A nanobody against Enhancer of rudimentary homolog

The surface that this nanobody covered on Enhancer of rudimentary homolog was made of two helices and a neighbouring loop. The helices presented a hydrophobic patch bordered by charged and polar side chains, and the loop offered a stretch of exposed backbone.

Target sequence: MSHTILLVQPTKRPEGRTYADYESVNECMEGVCKMYEEHLKRMNPNSPSITYDISQLFDFIDDLADLSCLVYRADTQTYQPYNKDWIKEKIYVLLRRQAQQAGK

Starting nanobody: QLQLVESGGGLVQAGGSMRLSCAASGSNWSMVGGWHRQAPGKQRELVAAIYHAAGWWDDSVKGRFTISRDNTKNTVYLQMNSLKVEDTAVYYCARPMDQDAGALPYWGQGTQVTVSS

Computed backbone of the complex, before any changes:
């Protein structure tokens, strides 16, 4: 729906900057999670796939020199920028989807 | 046909363990899964959630419960260890559809977990 560009700078060295694009914000957030999962696989190649506490992902994001995304807005035909804190909050909300009070 | 089927509930002694399973049929399920519980006379509460491999736990179960997902079986698990009488509740699995991000999740029928002292 909303074309989304993720901008990643792993260290202070600008040579390491990279980007990826996605068809939606949700796919972009999945991409952020996959980036951390790849990091974990490199650190622990013999470990089985495990669930990690979301705080560990947030610590990883905080350790990146920069992380941001650009989200396309069709109504303005512009890209809206969002920072690390917004990305962390978006992932947290997706994880914590609350039960609705439907069926009272 | 989209269905969530919970299994694994029953009666267990305090200090015991139990694993709940939530198998999803059909396609387009999101990477989100959650387990909720409702004790008698109480509101339904989120116990644990998973997004991709990232997990969250309510403080009352952190360190005792583990949430995981097996993508080959399209199943979300709740491993419950060191069970307490206050864990007695009907446990419900919830999973939103992948294509309907932001839509209400589908719910299972619930499975009773009873912890006796």
């Amino acid at each position: 729906m909303s074309h989304t560009i993720l901008l990643v700078q792993p260290t202070k060295r600008p040579e390491g900057r990279t980007y990826a694009d996605y068809e939606s914000v949700n796919e972009c957030m999945e991409g952020v999670c996959k980036m951390y999962e790849e990091h974990l696989k490199r650190m622990n190649p013999n470990s089985p796939s495990i669930t990690y506490d979301i705080s560990q992902l947030f610590d990883f994001i905080d350790d990146l020199a920069d992380l941001s995304c650009l989200v396309y807005r069709a109504d303005t035909q512009t890209y809206q920028p969002y920072n690390k804190d917004w990305i962390k909050e978006k992932i947290y909300v997706l994880l914590r989807r609350q039960a609705q009070q439907a069926g009272k | 046909q989209l269905q969530l089927v919970e299994s694994g509930g029953g009666l267990v002694q305090a200090g015991g363990s139990m694993r709940l399973s939530c198998a999803a049929s059909g396609s387009n399920w999101s990477m989100v899964g959650g387990w909720h519980r409702q004790a008698p006379g109480k509101q339904r509460e989120l116990v644990a959630a998973i997004y991709h491999a990232a997990g969250w736990w309510d403080d009352s179960v952190k360190g005792r419960f583990t949430i995981s997902r097996d993508n080959t079986k399209n199943t979300v698990y709740l491993q419950m260890n060191s069970l307490k009488v206050e864990d007695t509740a009907v446990y419900y699995c919830a999973r939103p559809m992948d294509q309907d991000a932001g839509a209400l999740p589908y719910w299972g029928q619930g499975t009773q977990v009873t912890v006796s002292s």

Every structure and outcome here was computed, so binding is predicted and was never measured. Residues are numbered sequentially along each chain, without an antibody numbering scheme, and all mutations are in the binder.

At the start, CDR2 made most of the contacts. Binder Y51 lay against target E30, C33, I91, L94 and L95 and hydrogen-bonded to the backbone of N26 and E30. Binder A53 and G55 paired their backbone with the target loop at Y52 and I54, while framework K62 formed a salt bridge with target D53.

The first variant, Y51G/W56D, came out far behind the starting design in the prediction. It removed both the tyrosine from the hydrophobic patch and the tryptophan that had covered target Y92, L95 and R96. The binder could not be placed reliably, so lost aromatic packing is only a likely explanation.

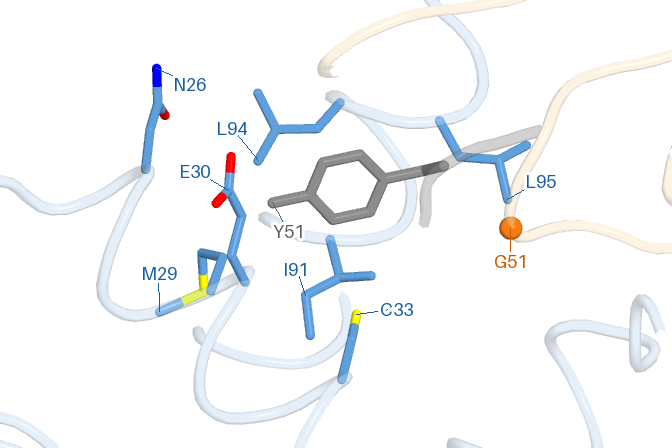
Y51G laid onto the earlier pose near target C33, I91, L94 and L95, with the old side chain gray, the new residue orange and the target's residues blue. The close-ups each come from a single predicted structure, whose polar contacts are dashed; the text goes by what most predictions agree on, which may be fewer bonds.

Y51V/A54V was expected to be a weaker binder than the start. Valine at 51 touched target L95, Q98 and A99 but no longer reached C33, I91 or L94, and valine at 54 added target L95 to the alanine's contacts. The binder shifted, perhaps because a short, branched side chain could not span the two helices.

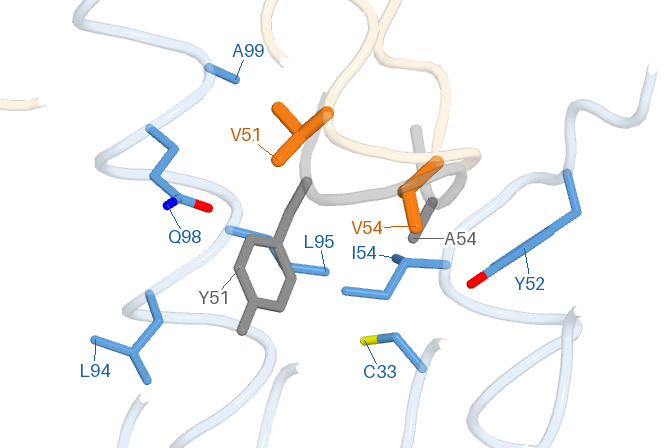
Y51V/A54V among target Y52, I54, L95, Q98 and A99.

H52R/W56D came out far ahead of the start and became the best design so far. The histidine had rested against target E30, C33 and K34, whereas the longer, positive arginine kept E30 and C33 and made a salt bridge with E37. The aspartate traded the tryptophan's broad packing for a hydrogen bond to target Y92 and a salt bridge with R96, while touching I54 and L95. Matching charges on either side of the patch probably helped, though the two contributions cannot be separated. Both mutations were carried forward.

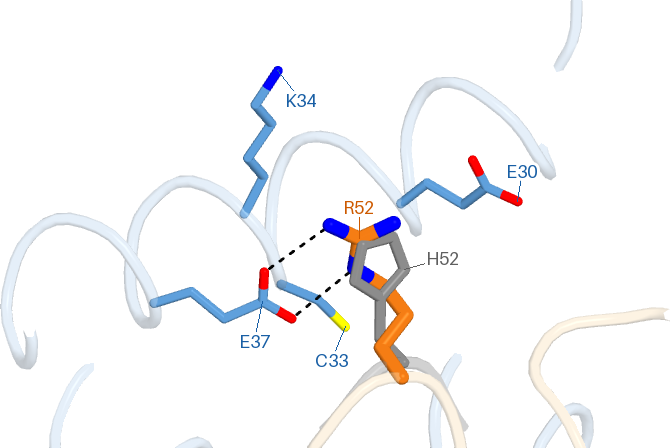
H52R beside target E30, C33, K34 and E37.

On that background, G55T/P96T was predicted to be harmless but no improvement, and was not kept. Threonine at 55 preserved the glycine's backbone pairing and added a hydrogen bond to the backbone of target Y52. Threonine at 96 kept the proline's contact with target Q98 and hydrogen-bonded to R97. Binder W57 and I67 both let go of target T51, which may have cancelled the gains.

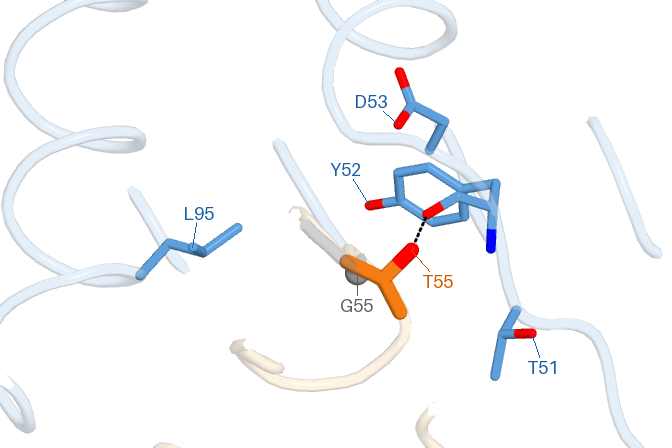
G55T beside target T51, Y52, D53 and L95.

V32I/G55T fell behind the best design so far in the prediction. Isoleucine extended the valine's contact with target Q98 to R97, and the threonine again made its extra hydrogen bond. However, binder R52, A54 and W57 lost their respective contacts with target C33, I54 and T51, suggesting that CDR2 sat less snugly.

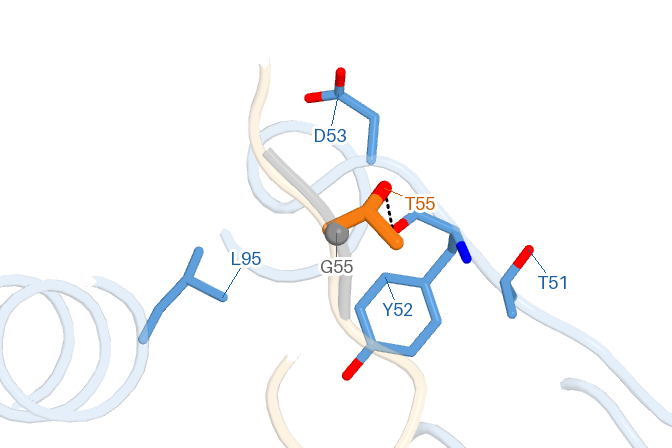
G55T with target loop residues T51, Y52 and D53, and nearby L95.

V32A/L104T left the prediction essentially unchanged. The alanine gave up target Q98 and only grazed L94, while the threonine lost the leucine's contact with target Q101. Binder R52 gained a salt bridge with target E30. Either the lost contacts mattered little or the new one compensated.

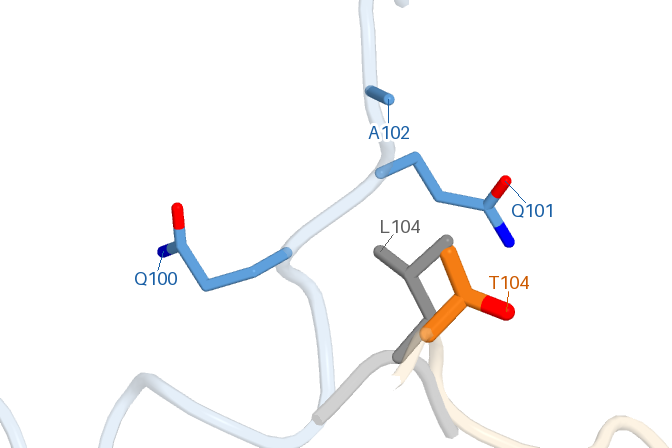
L104T near target Q100, Q101 and A102.

Y51L/G55T was predicted to be harmful. Leucine retained target C33, L94 and L95 but fell short of I91. The threonine kept the backbone pairing, yet the same CDR2 contacts disappeared as in V32I/G55T, so either mutation could have contributed.

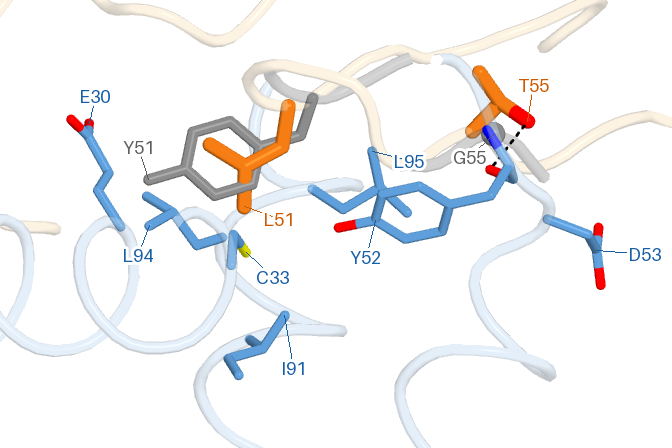
Y51L/G55T among target C33, Y52, I91, L94 and L95.

G55T/D98R was expected to be a much weaker binder. Binder D98 had been close to the like charge of target E30, so reversing its charge might have looked attractive. No dependable arrangement of the complex emerged, however, and the contacts do not explain the drop.

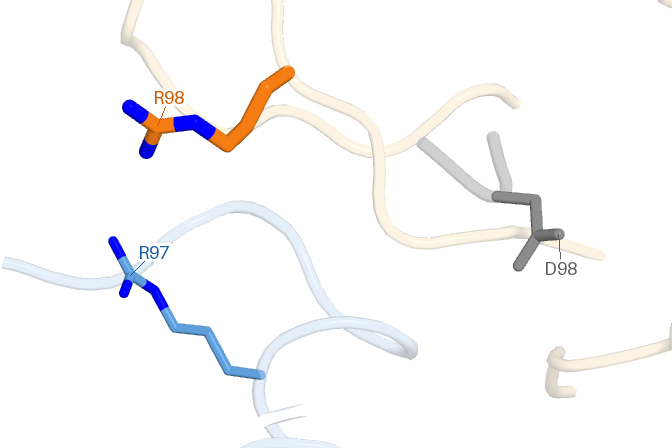
D98R laid onto the earlier pose, with target R97.

Y51L/A103E came out far behind in the prediction. It shortened the side chain in the hydrophobic patch and put a charge where alanine had made no lasting target contact. The binder's position became uncertain, leaving the missing ring a plausible but unproven cause.

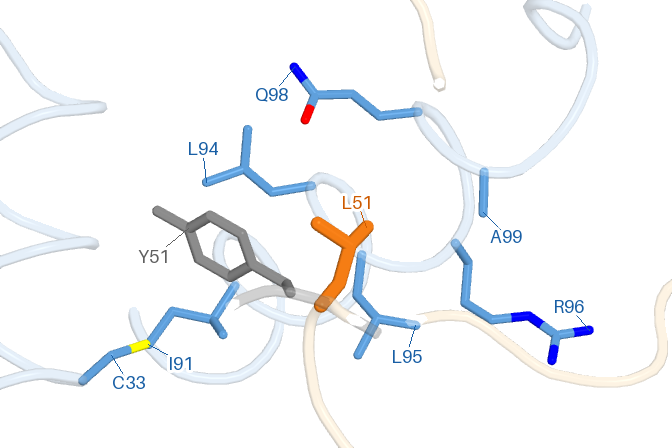
Y51L laid onto the earlier pose near target C33, I91, L94 and L95.

A54L/A101G was predicted to be very harmful. Alanine at 54 had fitted against target Y52 and I54, and leucine also reached D53 and L95. But the binder moved, breaking the salt bridge from its K62 to target D53 and losing contacts with target C33 and T51. The glycine gave up only a glancing touch on target N26, so crowding at 54 seems the likelier cause.

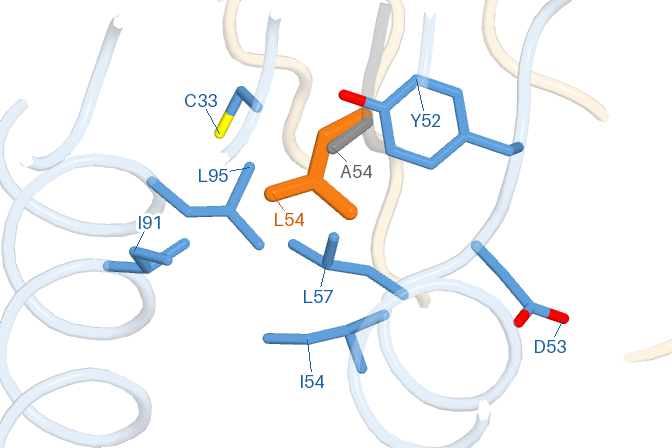
A54L among target Y52, D53, I54 and L95.

With Y51L/P96G, the prediction again fell far behind the best design so far. The tyrosine's ring was gone, as was the proline that had rested against target Q98, and no binding mode could be trusted. Glycine may have loosened CDR3, compounding a poorer fit at 51.

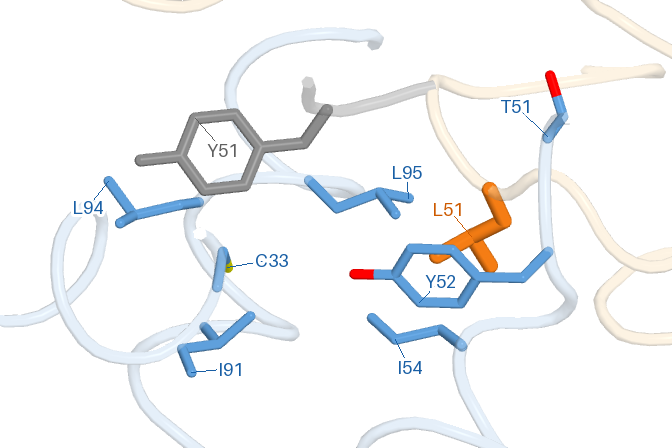
Y51L laid onto the earlier pose, with target C33, I54, I91, L94 and L95.

I50L/A54I was expected to bind much more weakly. The original residues had touched the target loop, I50 at T51 and A54 at Y52 and I54. The variant found no convincing seat on the target, consistent with a branched side chain at 54 obstructing the close approach that backbone pairing needs, though I50L may share the blame.

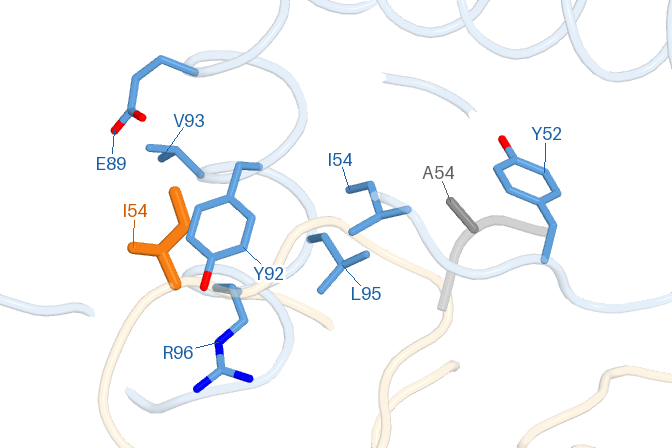
A54I laid onto the earlier pose near target Y52, I54, Y92 and L95.

Y51R/A54M was predicted to be strongly harmful. It introduced a charge where tyrosine had met hydrophobic target residues, and a long side chain where alanine had met the loop. Either could have disrupted the fit, but the modelled complex was too uncertain to show how.

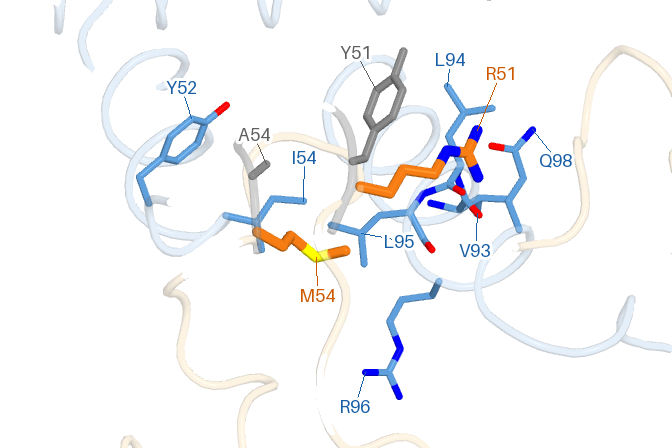
Y51R/A54M laid onto the earlier pose near target Y52, I54, L94 and L95.

V32I/R52S came out far behind in the prediction. Serine still touched target C33, but it lost E30 and offered E37 only a hydrogen bond in place of the arginine's salt bridge. Isoleucine contacted target L94 instead of Q98. Removing a positive charge beside two glutamates was probably the larger cost.

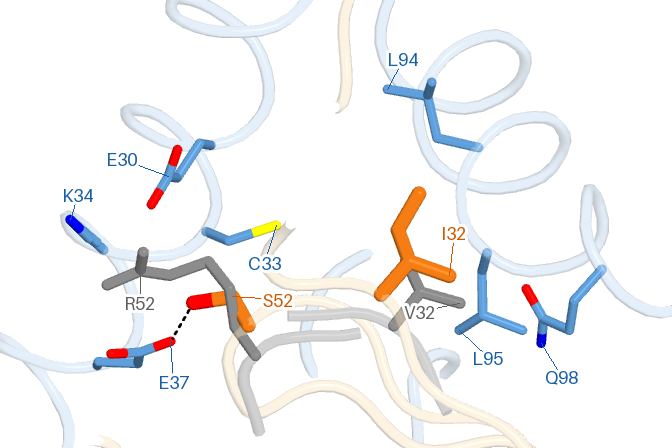
R52S and V32I with target E30, C33, E37, L94 and Q98.

Y51V/P96N was expected to be a far weaker binder. It replaced the residues that had met the hydrophobic patch and target Q98, and gave no reliable structure of the complex. Valine's short reach, seen in Y51V/A54V, may have mattered here too.

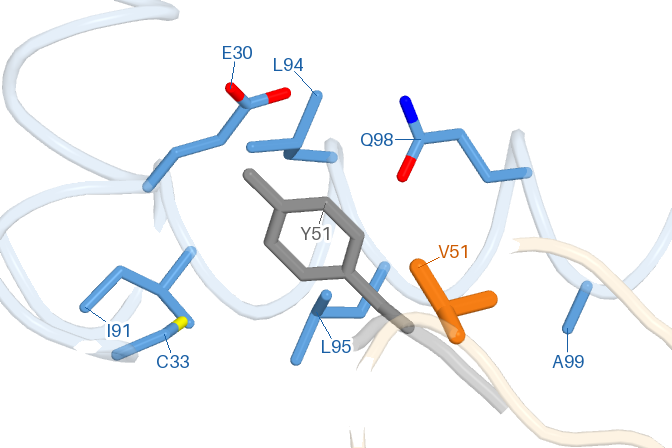
Y51V near target C33, I91, L94, L95 and Q98.

Y51L/R52G was predicted to do great harm. This time leucine touched the same target residues as the tyrosine, but glycine lost all of the arginine's contacts, including the salt bridge with target E37, and the binder shifted. As with serine, this suggested a need for a long, positive side chain at 52.

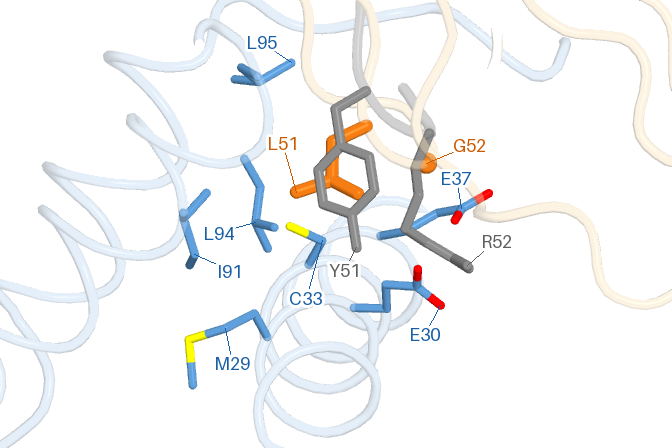
Y51L/R52G among target E30, C33, E37, I91, L94 and L95.

V32I/A103E came out ahead in the prediction and became the best design so far. Where valine had touched only target Q98, isoleucine lay along L94, R97 and Q98. The glutamate brushed target R97 and Q100, where alanine had had no steady partner. Binder R52 also gained a salt bridge with target E30, though it neared the positive K34, and binder D98 no longer sat close to E30. Each mutation had earlier appeared in losing combinations and neither was tried alone, so the credit belongs to the pair, and both were carried forward.

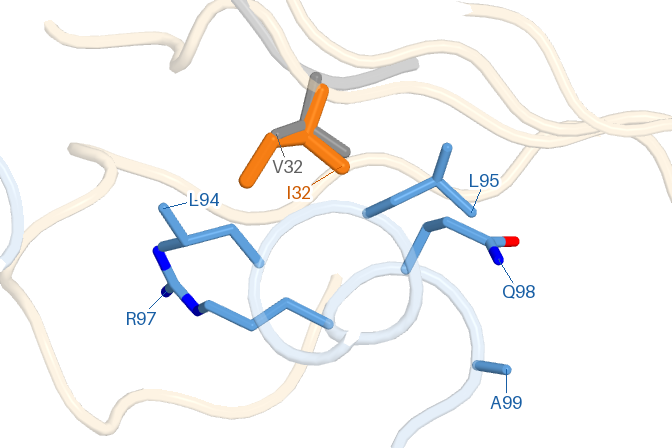
V32I beside target L94, R97 and Q98.

Y51F/A53L came out far behind that design in the prediction. Phenylalanine, lacking the hydroxyl, lost target I91 and picked up M29 and E30. Leucine kept the alanine's backbone bond to target Y52 and added contact with E37. Meanwhile binder I32 lost target R97 and Q98, and binder H36 lost target A99, suggesting a looser hold on that helix.

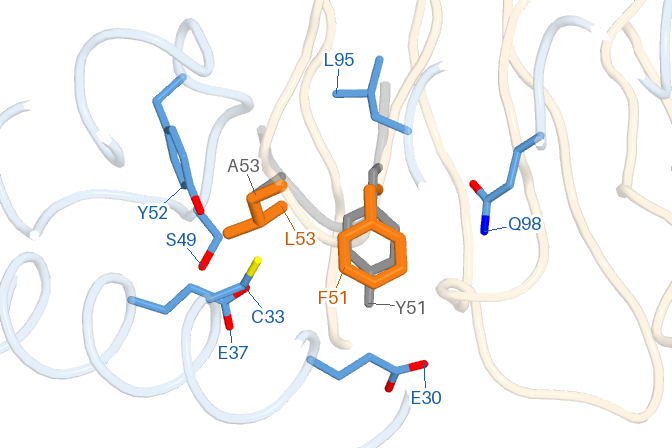
Y51F/A53L among target E30, C33, E37, Y52 and L95.

A53L/P105L was expected to be a weaker binder than the best design so far. Leucine at 53 again reached target E37, while leucine at 105 kept target Q98 and exchanged Q100 for Q101. Binder I32 once more lost target R97 and Q98. That loss in both A53L variants hints that bulk at 53 disturbed packing elsewhere.

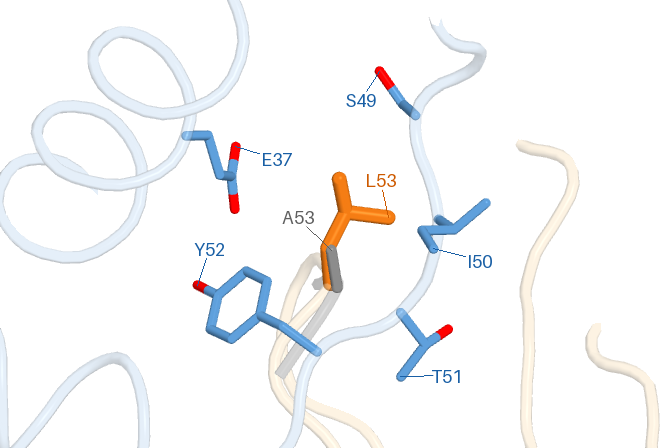
A53L beside target E37, T51 and Y52.

The best design overall was V32I/H52R/W56D/A103E, predicted with a confidently modelled interface to be a much stronger binder than the start.

Final nanobody: QLQLVESGGGLVQAGGSMRLSCAASGSNWSMIGGWHRQAPGKQRELVAAIYRAAGDWDDSVKGRFTISRDNTKNTVYLQMNSLKVEDTAVYYCARPMDQDAGELPYWGQGTQVTVSS

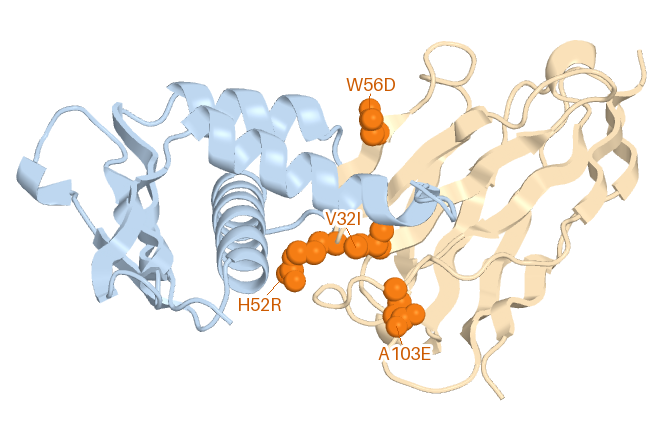
The whole final complex, with the target pale blue, the binder pale orange and the side chains that differ from the start as orange spheres.

Against this target, the predictions favored an interface carried by CDR2. They favored tyrosine at binder position 51, against target C33, I91, L94 and L95. Every variant that replaced it fell behind, although each also carried another mutation. They favored arginine at 52, facing target E30 and E37, together with aspartate at 56. That aspartate's polar bonds to target Y92 and R96 were absent from the final model, where it simply lay against I54 and L95, so its role is less certain.

Along the target loop, the predictions favored small residues, with binder A53, A54 and G55 allowing the backbones to pair and W57, K62 and I67 holding target T51 and D53. Isoleucine at 32, against target L94, R97 and Q98, was favored in company with glutamate at 103. The changes to avoid were replacing the tyrosine at 51, trading the arginine at 52 for a small neutral residue, and enlarging 53 or 54, while threonine at 55 never came with a gain. An extra local contact was no assurance of better predicted binding, since it often came with losses elsewhere in the interface.